The starting design is a 117-residue nanobody (VHH) modeled against a LexA family transcriptional regulator from an unclassified Flavobterium. Every complex here is a computed model, and every binding outcome is a prediction, not a measurement.

Target sequence: MQDKNIQNATDVIARLKEVLKIRKDIQLAEFLNVRPNTISTWKKRNTLDYDALIRICDLYELDLNEILLGKNRMAGLSSETPLLKREVLFQYTAGTDRGALMEGTTRYNFPFISTEQSMAFQVVGNNMFPVIEENTFVICEKTFLYDVRENWLVVVVSKQKGMFVNRIAGNPGHMGELVLTNENKRYNDIRLLFTEIDEIWRIIGILSYDIRSEEQVSDTAPSQQTLADVK

Starting nanobody: QVQLVESGGGLVQAGDSLRLSCAASGRTSSIDYMGWFRQAPGKERERVASINWSSGSTDYADSVKGRFTISRDNAKRTLYLQMNTLKPEDTAVYYCAAFEPPYGFYWGQGTQVTVSS

Predicted starting complex, target first:
């Protein structure tokens, strides 16, 4: 199905008037520098002068997608998405003081999110390599245990067991448990009882925004991959 | 596969000190954070203190700042919580926790701390 609201001149004109806070077509005609009857002619013929529209949107810094398409795909999908970096995942997973944590969390608008509730989690392990790389962000929408399907990529939060970034395997919900697999086959399957799961999120996108970040590489001590300190 | 065992809990009077220990065993090579949590009857579990295992950086709940000290001994793979100036409000089951990517959270079985007035 095409998503072309710009074919309806009446709707485009209505949106333009609303954003410019204009009530009358005559006032809009003055703004567009066209003859007073031009707006009614456009509505009647379902035609538009796109050069005039582009000029006025550019002059007043209006969003052409909002005016022409009738949708604010970047702002109208959901509330802003909280982004949880690795440093706060321990507190988030434990479930303590979440109200304060979430109030202090930076929020972003991510494209292509069609969600009522969304979250971005930083990936802290290499268990999903090469599909999901360590230190990237997984952009998620909230889901429910009885809605999950085999092969979904998910984030599972368990106050008892931790936070898991994984793929759903097998017959989800069979025997009241969820089986999680890893893309990196060095890691064993994980089995969680439904009673152990506090939240489940479906991964809808992966963001690697900080390629060669100066925070990670240029200013820090030598890499923290030295793991020889365990016996 | 990480196993955590707490010890050092008990019954003490207000103003006393107590030291909790948490021995970590099994596959501990990638522990990122460890911490102490507590749960009083009828209340939600709350974070008490945490430590970044590699850097040693610590963080404390406001209710225990200045009274409690978290520390670690890498050689013994042991986490400690020194609890000074104990109050009846500190009465809870204290849990040791470890965060190890990618498998997440490990909990101990808990040790009871009871502070009488």
């Amino acid at each position: 199905m095409q998503d072309k609201n710009i074919q309806n001149a009446t709707d485009v004109i209505a949106r333009l008037k609303e954003v410019l806070k204009i009530r009358k077509d005559i006032q809009l005609a003055e703004f567009l520098n066209v003859r007073p009857n031009t707006i009614s002619t456009w509505k009647k013929r379902n035609t538009l002068d796109y050069d005039a529209l582009i000029r006025i949107c550019d002059l007043y810094e209006l969003d052409l997608n909002e005016i022409l398409l009738g949708k604010n795909r970047m702002a109208g999908l959901s509330s802003e998405t909280p982004l949880l970096k690795r440093e706060v995942l321990f507190q988030y997973t434990a479930g303590t003081d979440r109200g304060a944590l979430m109030e202090g969390t930076t929020r972003y608008n991510f494209p292509f999110i069609s969600t009522e509730q969304s979250m971005a989690f930083q990936v802290v392990g290499n268990n999903m390599f090469p599909v999901i790389e360590e230190n990237t962000f997984v952009i998620c929408e909230k889901t429910f245990l009885y809605d999950v399907r085999e092969n979904w990529l998910v984030v599972v939060v368990s106050k008892q067991k931790g936070m898991f970034v994984n793929r759903i395997a097998g017959n989800p919900g069979h025997m009241g448990e969820l089986v999680l697999t890893n893309e990196n086959k060095r890691y064993n399957d994980i089995r969680l009882l439904f009673t152990e799961i506090d939240e489940i999120w479906r991964i809808i996108g992966i963001l690697s925004y900080d390629i060669r970040s100066e925070e990670q590489v240029s200013d820090t001590a030598p890499s923290q991959q030295t793991l020889a300190d365990v016996k | 596969q990480v196993q955590l065992v707490e010890s050092g809990g008990g019954l003490v009077q207000a103003g006393d000190s107590l030291r909790l220990s948490c021995a970590a065993s099994g596959r501990t090579s990638s522990i990122d954070y460890m911490g102490w949590f507590r749960q009083a009857p009828g209340k939600e579990r709350e974070r008490v203190a945490s430590i970044n295992w590699s850097s040693g950086s610590t963080d404390y709940a406001d209710s225990v700042k200045g009274r409690f000290t978290i520390s670690r001994d890498n050689a013994k793979r042991t986490l400690y919580l020194q609890m000074n100036t104990l109050k009846p409000e500190d009465t809870a089951v204290y849990y040791c926790a470890a965060f190890e990517p990618p498998y997440g959270f490990y909990w101990g079985q808990g040790t009871q701390v009871t502070v009488s007035s």

Residues are numbered sequentially along each chain, not by an antibody scheme. The nanobody gathers Tyr33 of CDR1, framework Phe37, Ser50 of CDR2, and Phe99 and Phe105 of CDR3 around Phe90, which lies in a target helix. Nearby, binder Asp32 forms a salt bridge with target Arg86. The middle of CDR3 lies across target Val124, Asn127, Tyr187 and Ile190, while framework Trp107 hydrogen-bonds to the target backbone at Lys159 and Gln160. Each step is compared with the parent, the best design so far.

Step 1 changes serine 30 to tyrosine in CDR1 and phenylalanine 105 to tyrosine in CDR3. Predicted affinity decreases, and the parent stays. Ser30 has no steady contact with the target, whereas Phe105 rests against target Phe90, Ala94 and Gly162 and shares a backbone hydrogen bond with Lys161. The variant cannot be placed reliably on the target. A hydroxyl may be costly to bury in those largely nonpolar surroundings, but either mutation could be responsible.

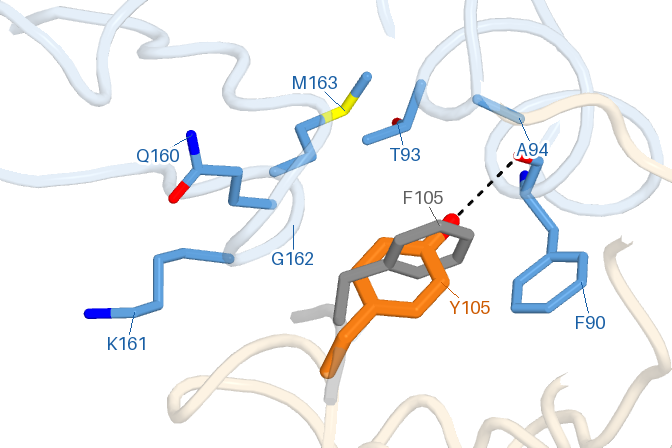
Phenylalanine 105 to tyrosine, with the old side chain in gray, the new one in orange and target residues, including Phe90, Ala94 and Gly162, in blue. Dashes in these pictures mark polar contacts in a single prediction; only those that persist from model to model count as bonds in the text.

Step 2 makes two CDR3 mutations, proline 102 to glycine and phenylalanine 105 to leucine. The pair is disfavored by the calculation and is dropped. In the parent, Pro102 lies against target Asn127 and Tyr187, and Phe105 against the helix carrying Phe90. Both side chains shrink, and the model finds no dependable binding position, so this step alone cannot apportion the loss.

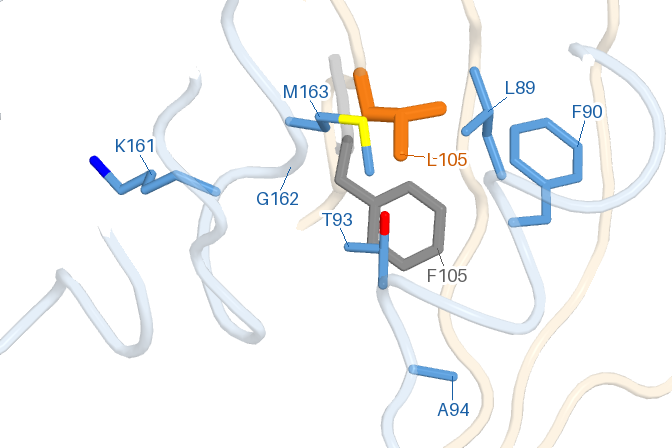
Phenylalanine 105 to leucine, shown with target Phe90, Ala94, Lys161 and Gly162.

Step 3 mutates serine 50 to arginine in CDR2. This is expected to reduce affinity, so serine remains. The small serine sits directly against target Phe90, while the arginine variant has no well-defined placement. A long, charged side chain is plausibly hard to accommodate beside a ring already surrounded by binder residues.

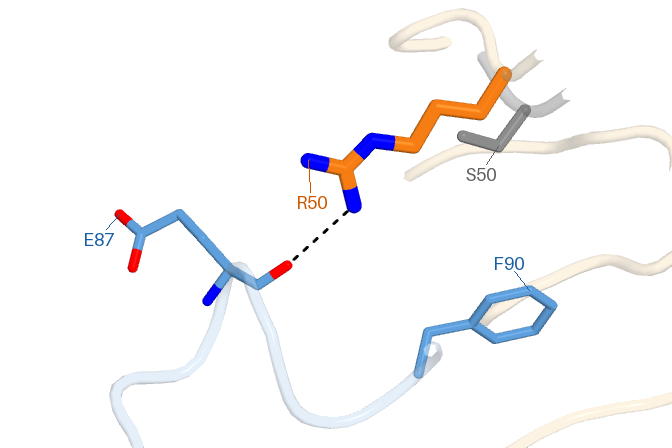
Serine 50 to arginine, beside target Glu87 and Phe90.

Step 4 changes proline 102 to glycine on its own. Predicted affinity decreases, and the parent is retained. Glycine lacks the ring that meets target Asn127 and Tyr187, and it frees a backbone that proline restrains. Either effect could explain why the modeled complex becomes uncertain. This mutation may therefore be enough to account for step 2.

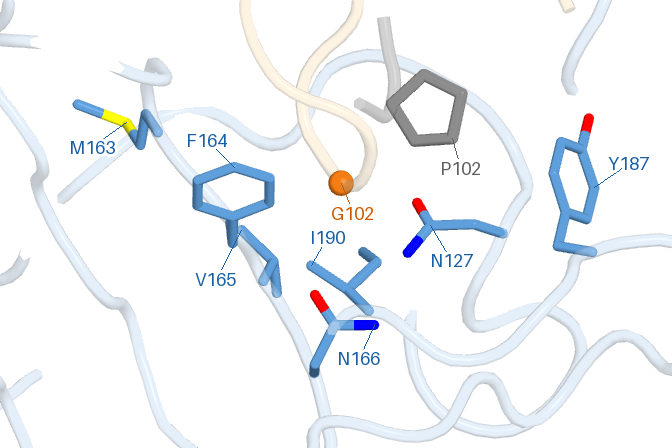
Proline 102 to glycine, with target Asn127, Phe164, Tyr187 and Ile190.

Step 5 takes proline 102 to tryptophan. The calculation disfavors it, and proline stays. Tryptophan offers far more surface to target Asn127 and Tyr187, yet no convincing arrangement emerges. The bulky ring may not fit, or the loop may depend on proline for its shape.

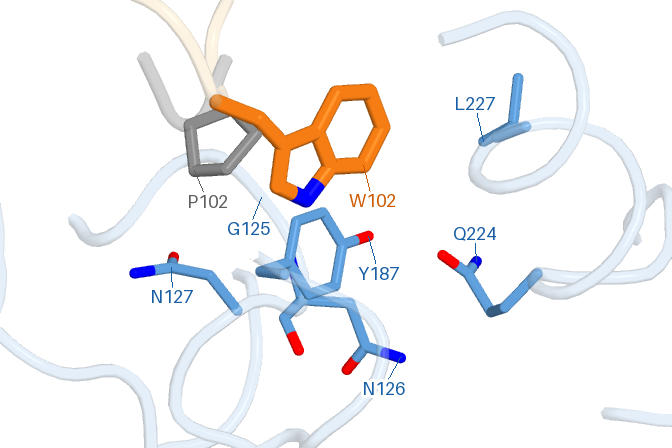
Proline 102 to tryptophan, near target Gly125, Asn126, Asn127 and Tyr187.

Step 6 mutates proline 102 to leucine. This too is expected to reduce affinity and is set aside, with no trustworthy view of its contacts. Leucine keeps an aliphatic side chain of moderate size. With small, medium and large replacements all disfavored, the likeliest inference is that proline's constrained geometry helps present CDR3 to target Asn127 and Tyr187.

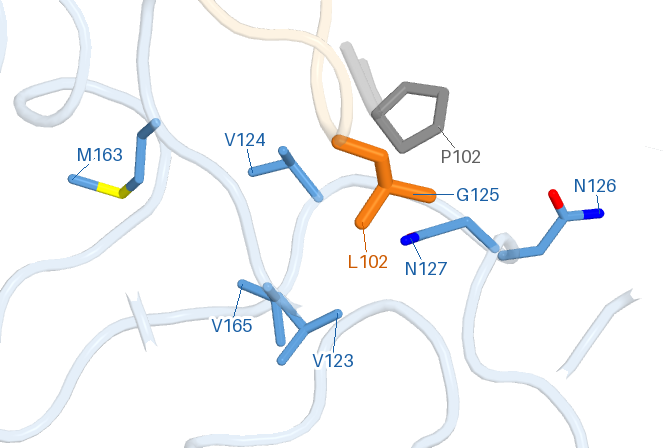
Proline 102 to leucine, laid onto the parent's pose, with target Val124, Asn127 and Met163.

Step 7 combines tyrosine 33 to histidine in CDR1 with tyrosine 103 to phenylalanine in CDR3. Predicted affinity increases, and the double mutant becomes the parent. His33 leans on target Phe90, as the tyrosine does. Phe103 keeps the contacts with target Tyr187 and Ile190 and also reaches Asn127 and Phe164. Removing the hydroxyl may let the ring settle into this partly hydrophobic patch, although the gain cannot be assigned to either mutation alone.

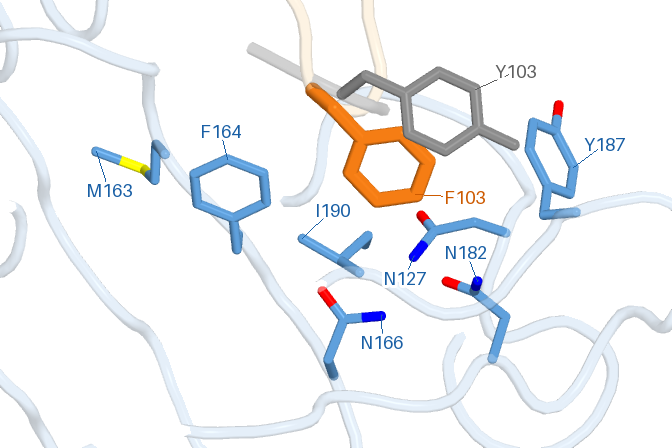
Tyrosine 103 to phenylalanine, among target Asn127, Phe164, Tyr187 and Ile190.

Step 8 changes phenylalanine 99 to tryptophan in CDR3. It is strongly favored by the calculation and is carried forward. Phe99 touches target Phe90 and Val124, and the larger indole keeps both while extending to Leu89. It probably covers this hydrophobic surface more completely. Meanwhile, binder Phe103 loses touch with target Asn127, Phe164 and Ile190, retaining Tyr187. A large gain despite those losses suggests that filling the space around position 99 matters more than the wider reach of Phe103.

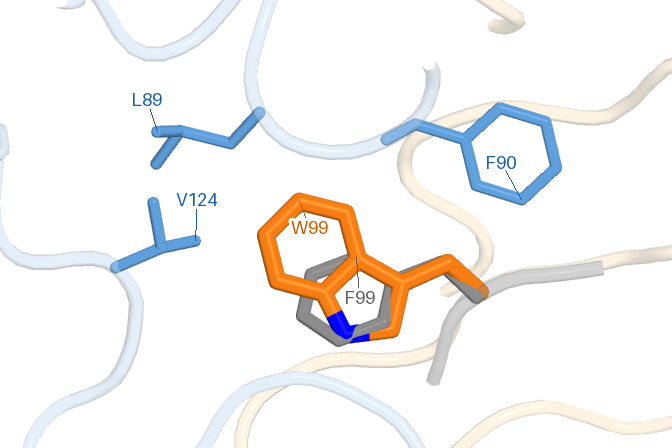
Phenylalanine 99 to tryptophan, with target Leu89, Phe90 and Val124.

Step 9 introduces proline 101 to threonine and phenylalanine 103 to arginine, both in CDR3. Predicted affinity decreases sharply, and neither is kept. In the parent, Pro101 meets target Val124 and Phe103 meets Tyr187, but the variant has no reliable fit. One mutation may loosen the loop, while the other puts a charge where a nonpolar ring sits. Their effects cannot be separated.

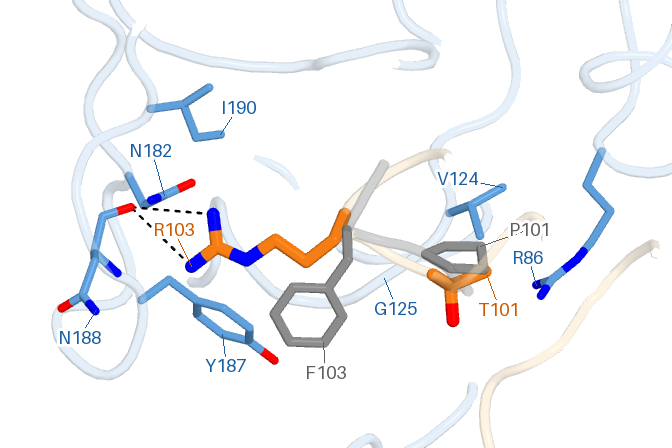
Proline 101 to threonine and phenylalanine 103 to arginine, with target Val124, Tyr187 and Ile190.

Step 10 pairs serine 50 to arginine with tryptophan 99 to phenylalanine. Together they are expected to reduce affinity greatly, so the parent stands. In that parent, Ser50 touches target Phe90 and hydrogen-bonds to Gln91, while Trp99 spans Leu89, Phe90 and Val124. The variant's contacts are too uncertain to read. Still, the outcome agrees with earlier steps, since it repeats the mutation disfavored in step 3 and undoes the gain of step 8.

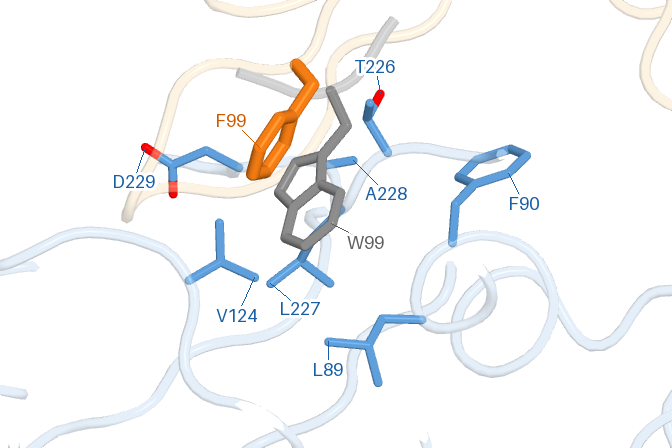
Tryptophan 99 to phenylalanine, shown with target Leu89, Phe90 and Val124.

Step 11 mutates phenylalanine 105 to leucine by itself. This is expected to enhance affinity, and the variant becomes the parent. Leucine preserves the packing against target Phe90, Ala94 and Gly162 and the backbone hydrogen bond with Lys161, but gives up the ring's packing against Thr93 and Lys161. Binder Trp107 also regains a hydrogen bond to the backbone of target Lys159. A smaller hydrophobic side chain may let this edge of the interface seat more comfortably. The same mutation appears in step 2, on an earlier parent and alongside Gly102, which shows how a disfavored pair can conceal a useful change.

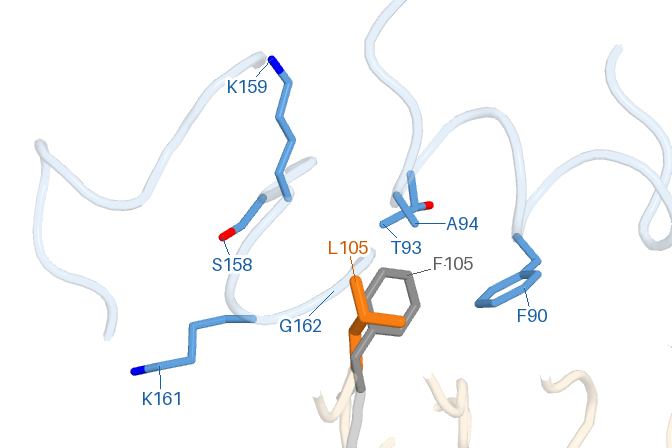
Phenylalanine 105 to leucine, among target Phe90, Thr93, Ala94, Lys159, Lys161 and Gly162.

Step 12 changes aspartate 59 to asparagine in CDR2. Predicted affinity is essentially unchanged, and the parent is kept. Either side chain only grazes target Gln91, so the charge at this peripheral position seems to matter little. A backbone hydrogen bond between binder Arg45 and target Thr96 disappears without evident cost.

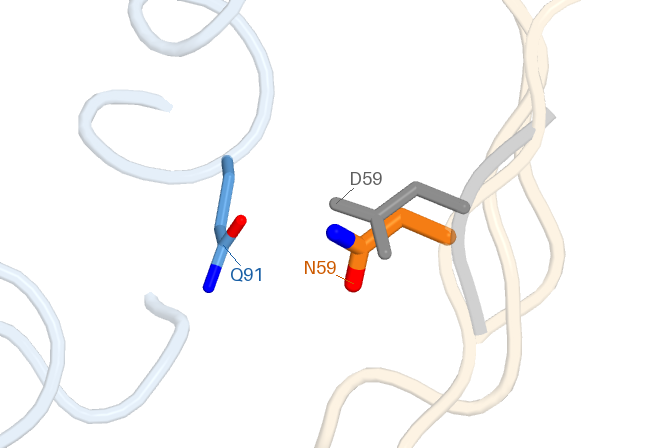
Aspartate 59 to asparagine, next to target Gln91.

Step 13 takes proline 102 to arginine. The calculation strongly disfavors it, and proline is retained. The parent's proline still lies against target Asn127 and Tyr187, whereas the variant cannot be positioned with any certainty. Loss of the loop's shape would fit all the replacements tried here, and arginine's length and charge may add to the penalty.

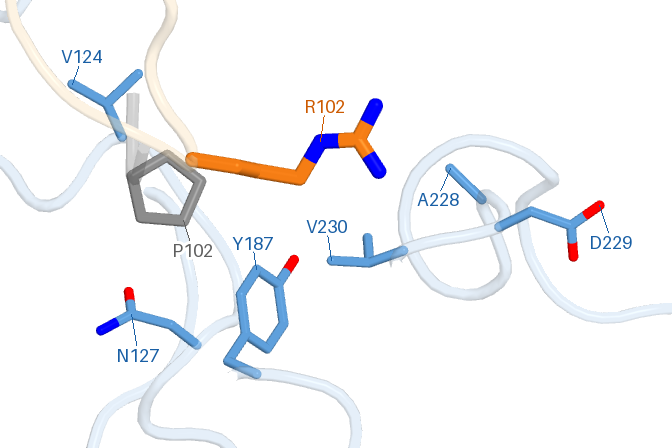
Proline 102 to arginine, with target Val124, Asn127 and Tyr187.

Step 14 mutates tryptophan 99 to serine. Predicted affinity decreases, so tryptophan stays. Serine still touches target Phe90 but no longer reaches Leu89 or Val124. Elsewhere, binder Ser50 gains a hydrogen bond to target Gln91, and binder Phe103 recovers contact with Asn127 and Phe164. These additions apparently do not make up for the hydrophobic surface left uncovered, mirroring the trade in step 8.

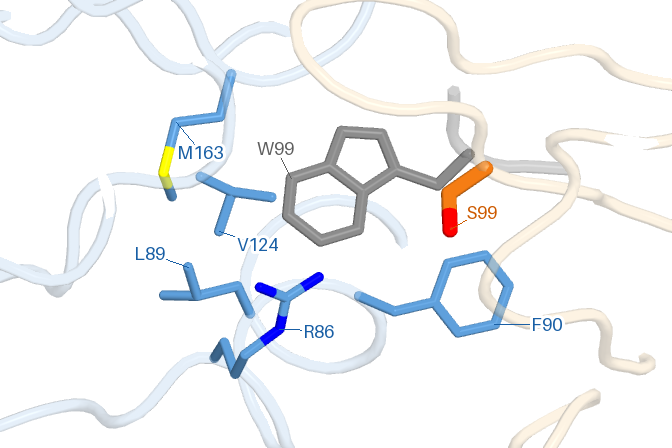
Tryptophan 99 to serine, with target Arg86, Leu89, Phe90 and Val124.

The best design overall comes from step 11, and its predicted affinity is far higher than that of the start. It carries tyrosine 33 to histidine, phenylalanine 99 to tryptophan, tyrosine 103 to phenylalanine and phenylalanine 105 to leucine.

Final nanobody: QVQLVESGGGLVQAGDSLRLSCAASGRTSSIDHMGWFRQAPGKERERVASINWSSGSTDYADSVKGRFTISRDNAKRTLYLQMNTLKPEDTAVYYCAAWEPPFGLYWGQGTQVTVSS

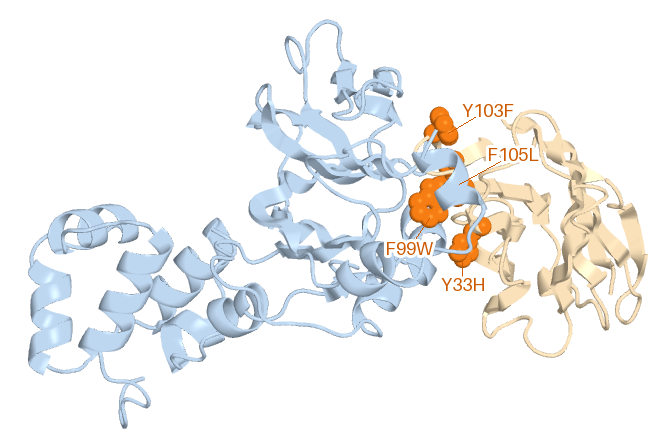
The whole final complex, with the target in pale blue, the binder in pale orange and the side chains that differ from the start as orange spheres.

Against this target, the predictions favor a binder that encloses Phe90 and covers the nonpolar surface beside it. The clearest preference is for tryptophan at binder position 99, spanning target Leu89, Phe90 and Val124. At position 105, leucine is preferred to phenylalanine, with its backbone bonded to target Lys161. Position 102 favors proline against target Asn127 and Tyr187, and position 50 favors the small serine over arginine. His33 and Phe103 are supported as a pair, the first facing target Glu87 and Phe90 and the second Tyr187.

Around this core, the model places a salt bridge from binder Asp32 to target Arg86, and hydrogen bonds from binder Asn52, Arg47 and Trp107 to target Glu87, Gln91 and the Lys159 backbone, respectively, though none of these binder positions is tested by mutation. The predictions argue against replacing Pro102, shrinking Trp99 or putting arginine at position 50. On the weaker evidence of paired mutations, they also discourage Tyr30 with Tyr105, and Thr101 with Arg103.